The target was a histidine triad (HIT) protein.

Target sequence: MIRIPDCIFCLIAAGKIPAKKVYEDTNVLAFLDINPLSEGHTLVIPKTHYETISHMPEPELGGIFGIVKKLATKLKDNLRADGINIVQNNFKAAGQDIPHFHVHIIPRKTNDGILRIPLGKKAEGDTLDQTLRKLA

Starting minibinder: GFLSPENRERFAVYFWEGYSLLRQYERDRSEKVEREIEKLLDEFAEAVREKAKEMSEEEARRLLEFIREFKRKLRKLSPRELIRAFIAFIDQ

This is the structural model for those sequences.
């Protein structure tokens, strides 16, 4: 198990900082966020320190999202939520404040005002083709 | 470590919030963020004193000493150095 000495999620995974655990296996820990956006806001992490989705081995990434699916369903049902956000941020620009891969499960109620994705605009001209060429 | 599991849980909020503010300080080294860290450390020290009867003398003394020394270092160390010092104390 790789440990990074200045990572708080590594300390939580090692049991050095307690958390309210929702799920745990050999490779994955899920626990309640201590500063929740909503009731039941849950964090799901690998116990091994990987910084972003690019660093995650594919089998372990698949396993985490299987657990995320089960927990999201349980949280929605048991807390009688109207919706669920699954959010995983990579790098500071996307809002990743702790550089240890983590998936947020955020139960939502209609009109709770917590998360809003602004509406996009129709792509102009051949910009989609230009973008596609950059991805070749 | 020197902190019992019960006291680690009792003060976990200060560990989480302290880390979060120090990460913010790394991004924004402003007097505003510094004052928020000082406020959290003062609240942490007060919480330790309020619960001192439920702690060993060594636990309370070491927590209060760490908080005092960390406040002194706040303007002397870089944010990265502060984060490492904070985590190293927690990891004891």

All structures and effects on binding were computed predictions, and none was measured.

## Mutant 1: Y19H and R84F

Y19H with R84F left the binder's predicted hold far looser than that of the starting design, which remained the incumbent. In the binder's first helix, Tyr19 had rested against target Ile8 and Ile98 and hydrogen-bonded to the Asp6 backbone. Arg84, in the fourth helix, had only grazed target Asp6. The mutant could not be placed reliably, but the smaller, more polar histidine may have suited the isoleucines poorly.

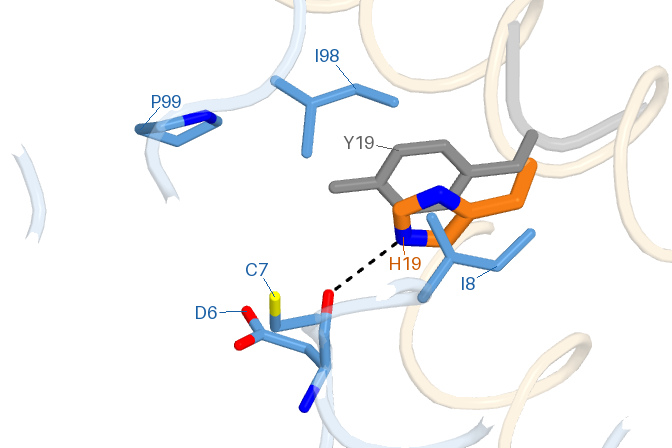
Y19H near target Asp6, Ile8 and Ile98, with the old side chain gray, the new one orange and target residues blue. Here and below, any dashes link polar atoms that lie close in one sampled model; the text goes by what most predictions agree on, which may be fewer bonds.

## Mutant 2: W16V and R27V

In the W16V/R27V mutant, predicted binding was roughly preserved, and the incumbent stayed. Binder Trp16 had spread across target Ile8, Ile12, Phe31, Asp33 and Ile34, whereas valine only brushed Ile17 and Ile34. Binder Val27 still met target Lys92 but lacked the arginine's salt bridge to Asp97. Binder Tyr19 gained contact with target Cys7. The contacts did not explain why such large losses cost so little.

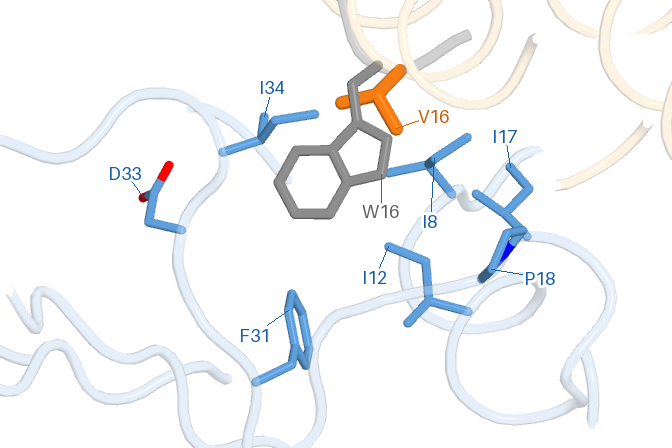
W16V among target Ile8, Ile12, Ile17, Phe31 and Ile34.

## Mutant 3: Y19F and I87L

Y19F with I87L yielded a binder predicted to grip more firmly, and it became the incumbent. Binder Phe19 gave up the hydrogen bond to target Asp6 but stayed against Ile8 and Ile98. In the fourth helix, Leu87 kept contact with target Asp6 and Leu11 and also reached Ile8. Elsewhere, binder Trp16 gained target Ile17, and binder Glu9 lost its salt bridge to target Lys20. A better nonpolar fit around target Ile8 may have outweighed the lost polar bonds.

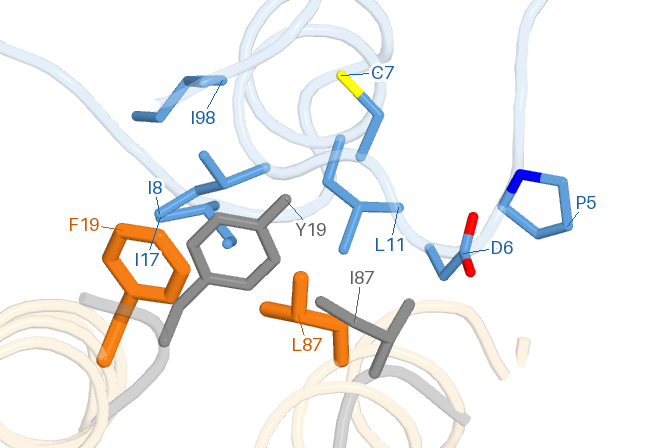
I87L and Y19F beside target Asp6, Ile8, Leu11 and Ile98.

## Mutant 4: R8K and E9D

R8K with E9D left the modelled hold much looser than the incumbent's, and both were dropped. Binder Arg8, in the first helix, had hydrogen-bonded to the backbone of target Lys16, while lysine merely skimmed Pro18. Binder Asp9 traded contact with target Pro18 for a salt bridge to Lys20. The binder shifted, and its Trp16 lost a hydrogen bond to the target Pro18 backbone. The new charge pair apparently could not replace those bonds.

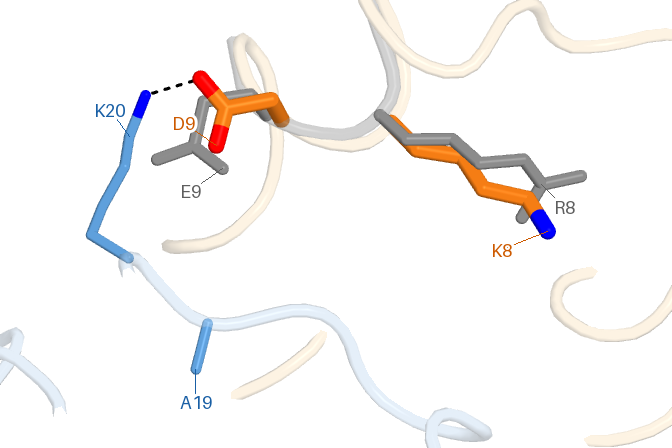
R8K and E9D near target Ala19 and Lys20, with the old binder laid onto the new pose.

## Mutant 5: A12S and W16Q

In the A12S/W16Q mutant, predicted binding was greatly enhanced, making it the incumbent. Binder Ser12 reached target Ala19 as well as Pro18. Binder Gln16 lost the tryptophan's contacts with target Ala19 and Phe31, but lay against Ile8, Ile12, Ile17 and Ile34 and retained the hydrogen bond to the Pro18 backbone.

The binder also resettled. Its Arg8 moved from the backbone of target Lys16 to that of Gly15, away from a like charge, and its Glu9 made a backbone hydrogen bond with target Lys20. A slimmer hydrogen-bond donor at position 16 may have let the helix sit better along this loop, though serine's share could not be separated.

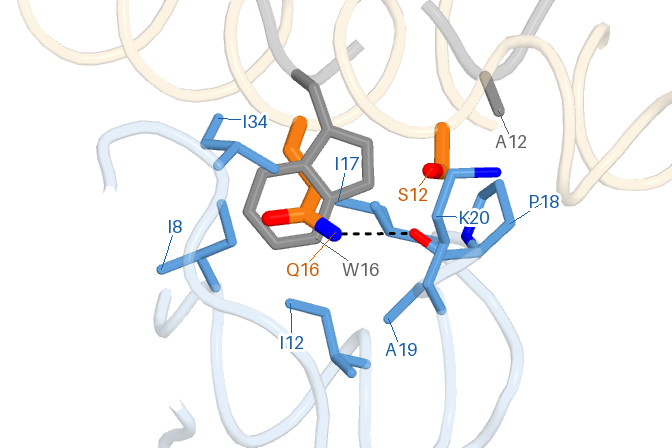
W16Q and A12S with target Ile8, Ile12, Ile17, Pro18, Ala19 and Ile34.

## Mutant 6: E9V and S20I

E9V with S20I gave a binder expected to grip about as firmly as the incumbent, which was retained. Binder Val9 kept both the contact and the backbone hydrogen bond with target Lys20, suggesting that neither needed an acidic side chain. Binder Ile20, in the first helix, leaned on target Ile8, which serine had scarcely reached, but brought no evident gain.

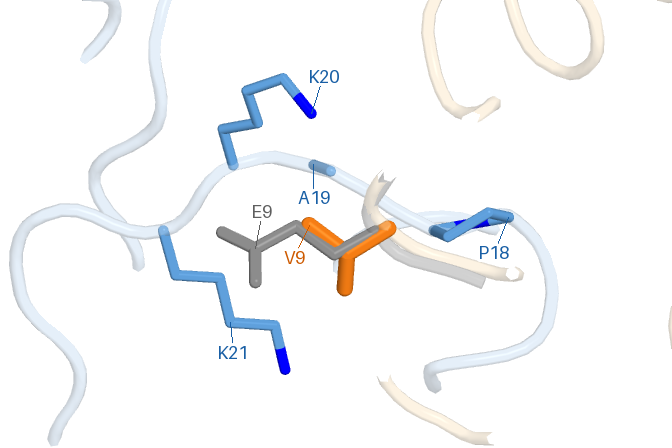
E9V beside target Pro18, Ala19, Lys20 and Lys21.

## Mutant 7: Q16M and R23K

Q16M with R23K loosened the predicted hold sharply, and neither was kept. Binder Met16 still touched target Ile8, Ile17 and Ile34, but lost Ile12 and, lacking a side-chain donor, the hydrogen bond to Pro18. Binder Arg23, farther along the helix, had formed a salt bridge and a hydrogen bond with target Asp6; lysine bonded instead to the Asp97 backbone. The binder moved, returning its Arg8 to target Lys16 and parting its Glu9 from target Lys20. Either substitution could have caused this.

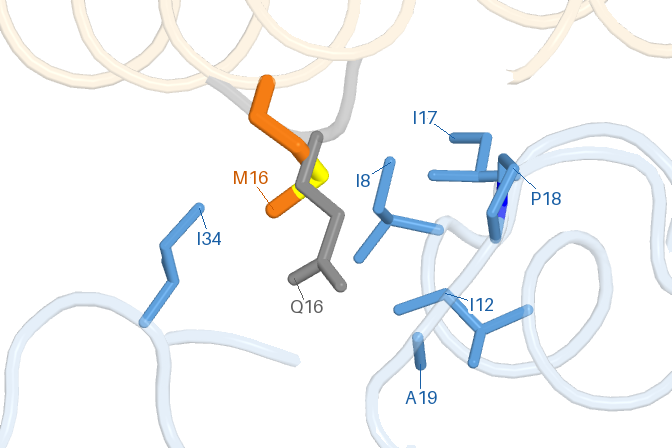
Q16M among target Ile8, Ile12, Ile17, Pro18 and Ile34.

## Mutant 8: R8F and L87P

In the R8F/L87P mutant, computed binding was greatly diminished, so the incumbent stood. Binder Phe8 lay along target Lys16, Ile17 and Pro18 but could not reproduce the arginine's hydrogen bond to Gly15. Binder Pro87 lost the leucine's contacts with target Leu11 and Ile17, and may also have disturbed the fourth helix. The salt bridge from binder Arg23 to target Asp6 disappeared too.

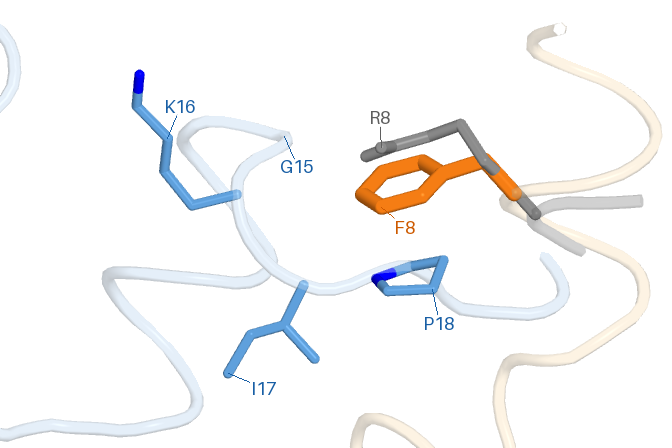
R8F beside target Gly15, Lys16, Ile17 and Pro18.

## Mutant 9: E9V and R23V

E9V with R23V yielded a binder predicted to grip about as firmly as the incumbent, and it was not adopted. Binder Val9 again kept its interactions with target Lys20, to which binder Ser12 now hydrogen-bonded. Binder Val23 made no lasting contact, and binder Glu26 came near the like-charged target Asp6. The arginine's bonds to that aspartate therefore seemed dispensable, and their loss alone was unlikely to explain mutant 7.

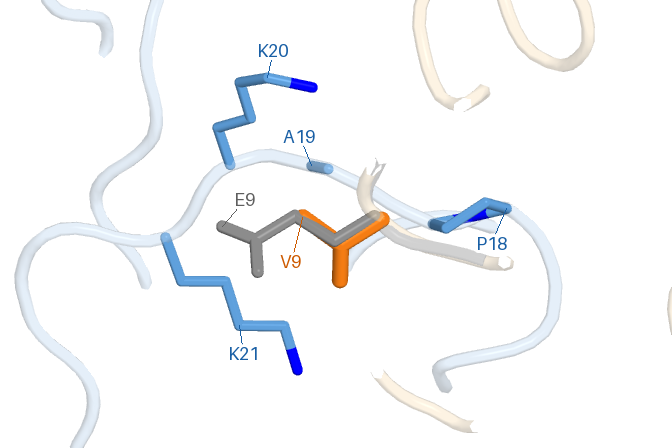
E9V alongside target Pro18, Ala19, Lys20 and Lys21.

## Mutant 10: Q16F and I90D

Q16F with I90D left the predicted hold far looser than the incumbent's, and the pair was discarded. Binder Phe16 touched target Ile8, Ile12 and Ile34 but lost Ile17 and the hydrogen bond to Pro18. In the fourth helix, Ile90 had also covered target Ile17, whereas the short, charged aspartate did not engage the target. Uncovering that hydrophobic side chain from both helices plausibly contributed.

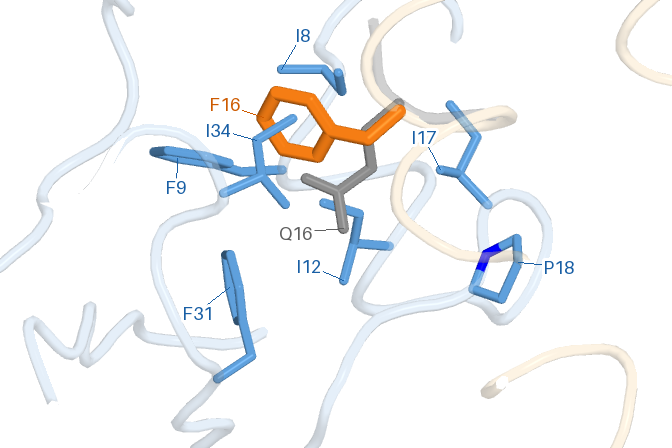
Q16F among target Ile8, Ile12, Ile17, Pro18 and Ile34.

## Mutant 11: E9P and F19T

In the E9P/F19T mutant, predicted binding was severely diminished, and the incumbent was kept. Binder Phe19 had by then been nestled among target Asp6, Ile8, Leu11 and Ile17, and binder Glu9 had met target Lys20. No trustworthy arrangement emerged for the mutant. Threonine was probably too small and polar to replace the ring, and proline may have distorted the first helix.

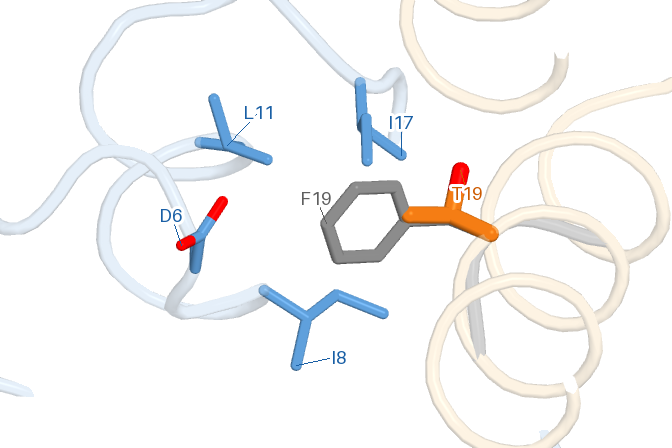
F19T near target Asp6, Ile8, Leu11 and Ile17, with the mutant laid onto the earlier design's pose.

## Mutant 12: Q16L and I90Y

Q16L with I90Y produced a binder modelled to grip far less firmly, and it did not replace the incumbent. Its placement was too uncertain to assign contacts. Leucine at binder position 16 could not have supplied glutamine's hydrogen bond to target Pro18, while tyrosine may have been too bulky where binder Ile90 had met target Ile17.

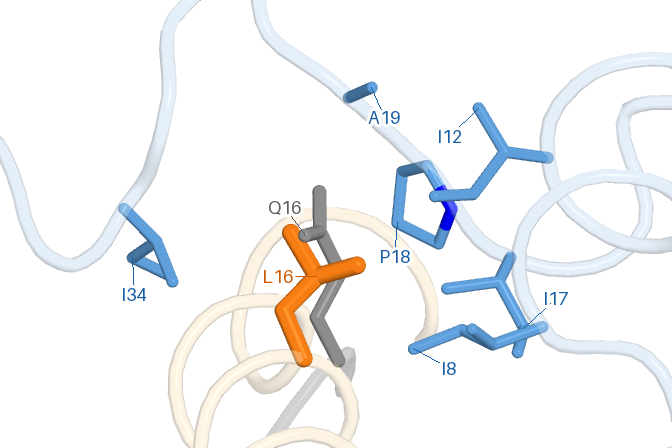
Q16L with target Ile8, Ile12, Ile17, Pro18 and Ile34.

## Mutant 13: E9D and L87F

E9D with L87F left the computed hold much looser, so the incumbent remained. Binder Asp9 kept its interactions with target Lys20 and added a salt bridge. Binder Phe87 kept target Leu11 and Ile17 and also reached Ile4. These contacts did not account for the decline. Aspartate's low helix propensity or crowding by the ring might have been responsible.

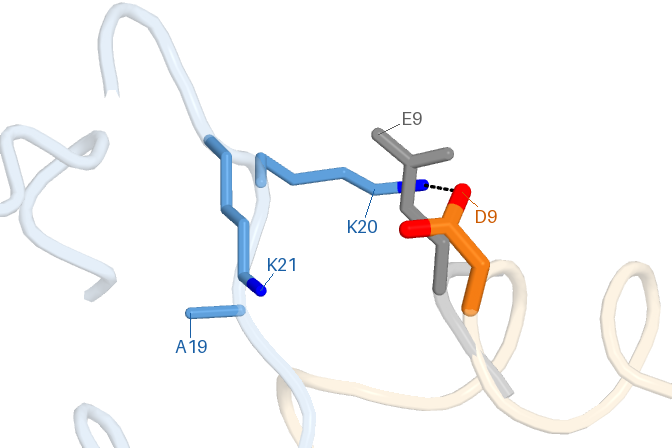
E9D beside target Ala19, Lys20 and Lys21.

## Mutant 14: F19N and L87Y

In the F19N/L87Y mutant, expected binding was greatly diminished, and both substitutions were set aside. Binder Phe19 and Leu87 had jointly covered target Leu11 and Ile17, and the mutant found no dependable position on the target. A small amide and a bulky phenol probably both fitted this nonpolar patch poorly, although their effects could not be distinguished.

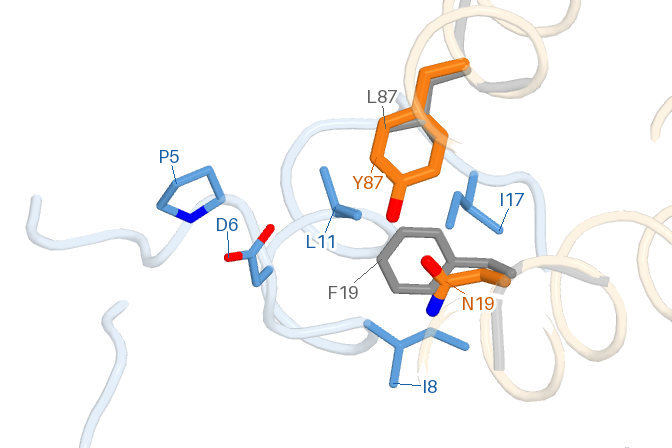
L87Y and F19N near target Ile8, Leu11 and Ile17, with the mutant laid onto the earlier design's pose.

## Mutant 15: F19Y and R23K

F19Y with R23K yielded a binder predicted to grip far less firmly than the incumbent, which stayed. Binder Tyr19 kept target Ile8 but exchanged Asp6, Leu11 and Ile17 for Ile98. Binder Lys23 bonded to the backbone of target Asp97 instead of Asp6. As in mutant 7, the binder slid, losing its bonds to target Gly15 and Lys20. The shared lysine may have favored this placement, although tyrosine's hydroxyl could also have contributed.

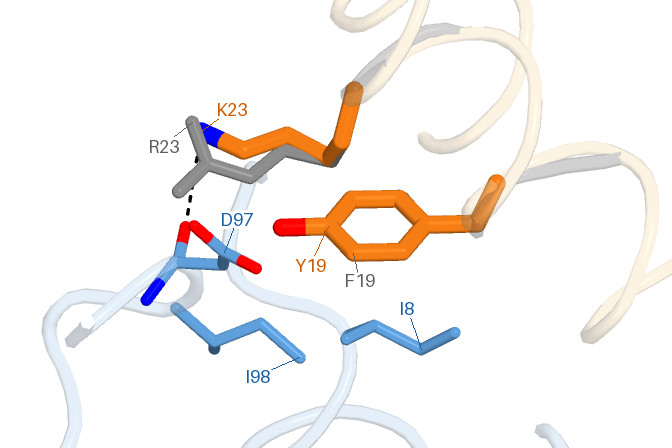
F19Y and R23K with target Ile8, Asp97 and Ile98, the old binder laid onto the new pose.

## Mutant 16: S20Y and L87I

S20Y with L87I left the predicted hold looser than the incumbent's, and neither was carried forward. Binder Tyr20 made no persistent contact where serine had grazed target Ile8. Binder Ile87 kept target Ile17 but lost Leu11, and binder Ser12 lost target Ala19. Together with mutant 3, this suggested that leucine's shape suited position 87 better, though neither comparison isolated it.

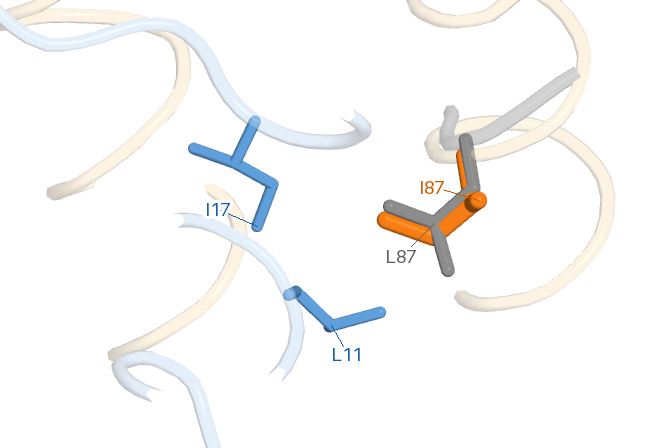
L87I beside target Leu11 and Ile17.

## Final design and target preferences

The best design was mutant 5, which carried A12S, W16Q, Y19F and I87L. Its interface was modelled confidently, and it was predicted to bind far better than the start.

Final sequence: GFLSPENRERFSVYFQEGFSLLRQYERDRSEKVEREIEKLLDEFAEAVREKAKEMSEEEARRLLEFIREFKRKLRKLSPRELIRAFLAFIDQ

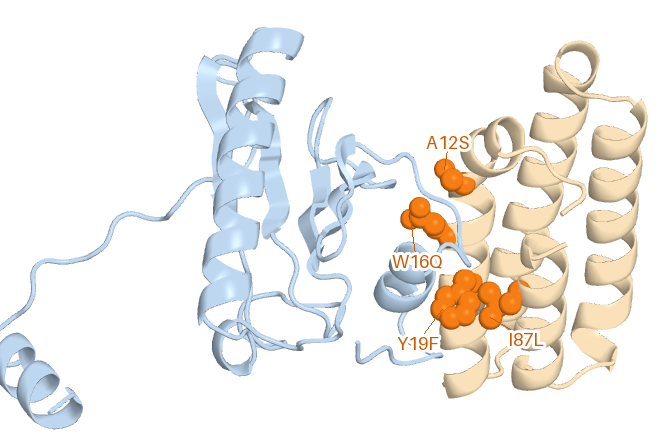
The whole final complex, with the target pale blue, the binder pale orange and side chains that differ from the start as orange spheres.

The predictions favored nonpolar cover over target Ile8, Leu11 and Ile17, supplied by binder Phe19, Leu87 and Ile90. Along the adjoining target loop they favored hydrogen bonds: binder Arg8 to Gly15, the binder backbone at position 9 to Lys20, and binder Gln16 to Pro18, with small Ser12 alongside. Salt bridges seemed to matter less, since binder positions 9 and 23 tolerated valine.

Because substitutions came in pairs, the cautions were inferences. The predictions disfavored binder variants with polar residues at 19, aromatics or isoleucine at 87, aspartate or tyrosine at 90, lysine or phenylalanine at 8, aspartate at 9, lysine at 23, or proline in either contacting helix. Once glutamine occupied position 16, they also disfavored every mutant that replaced it with a nonpolar side chain.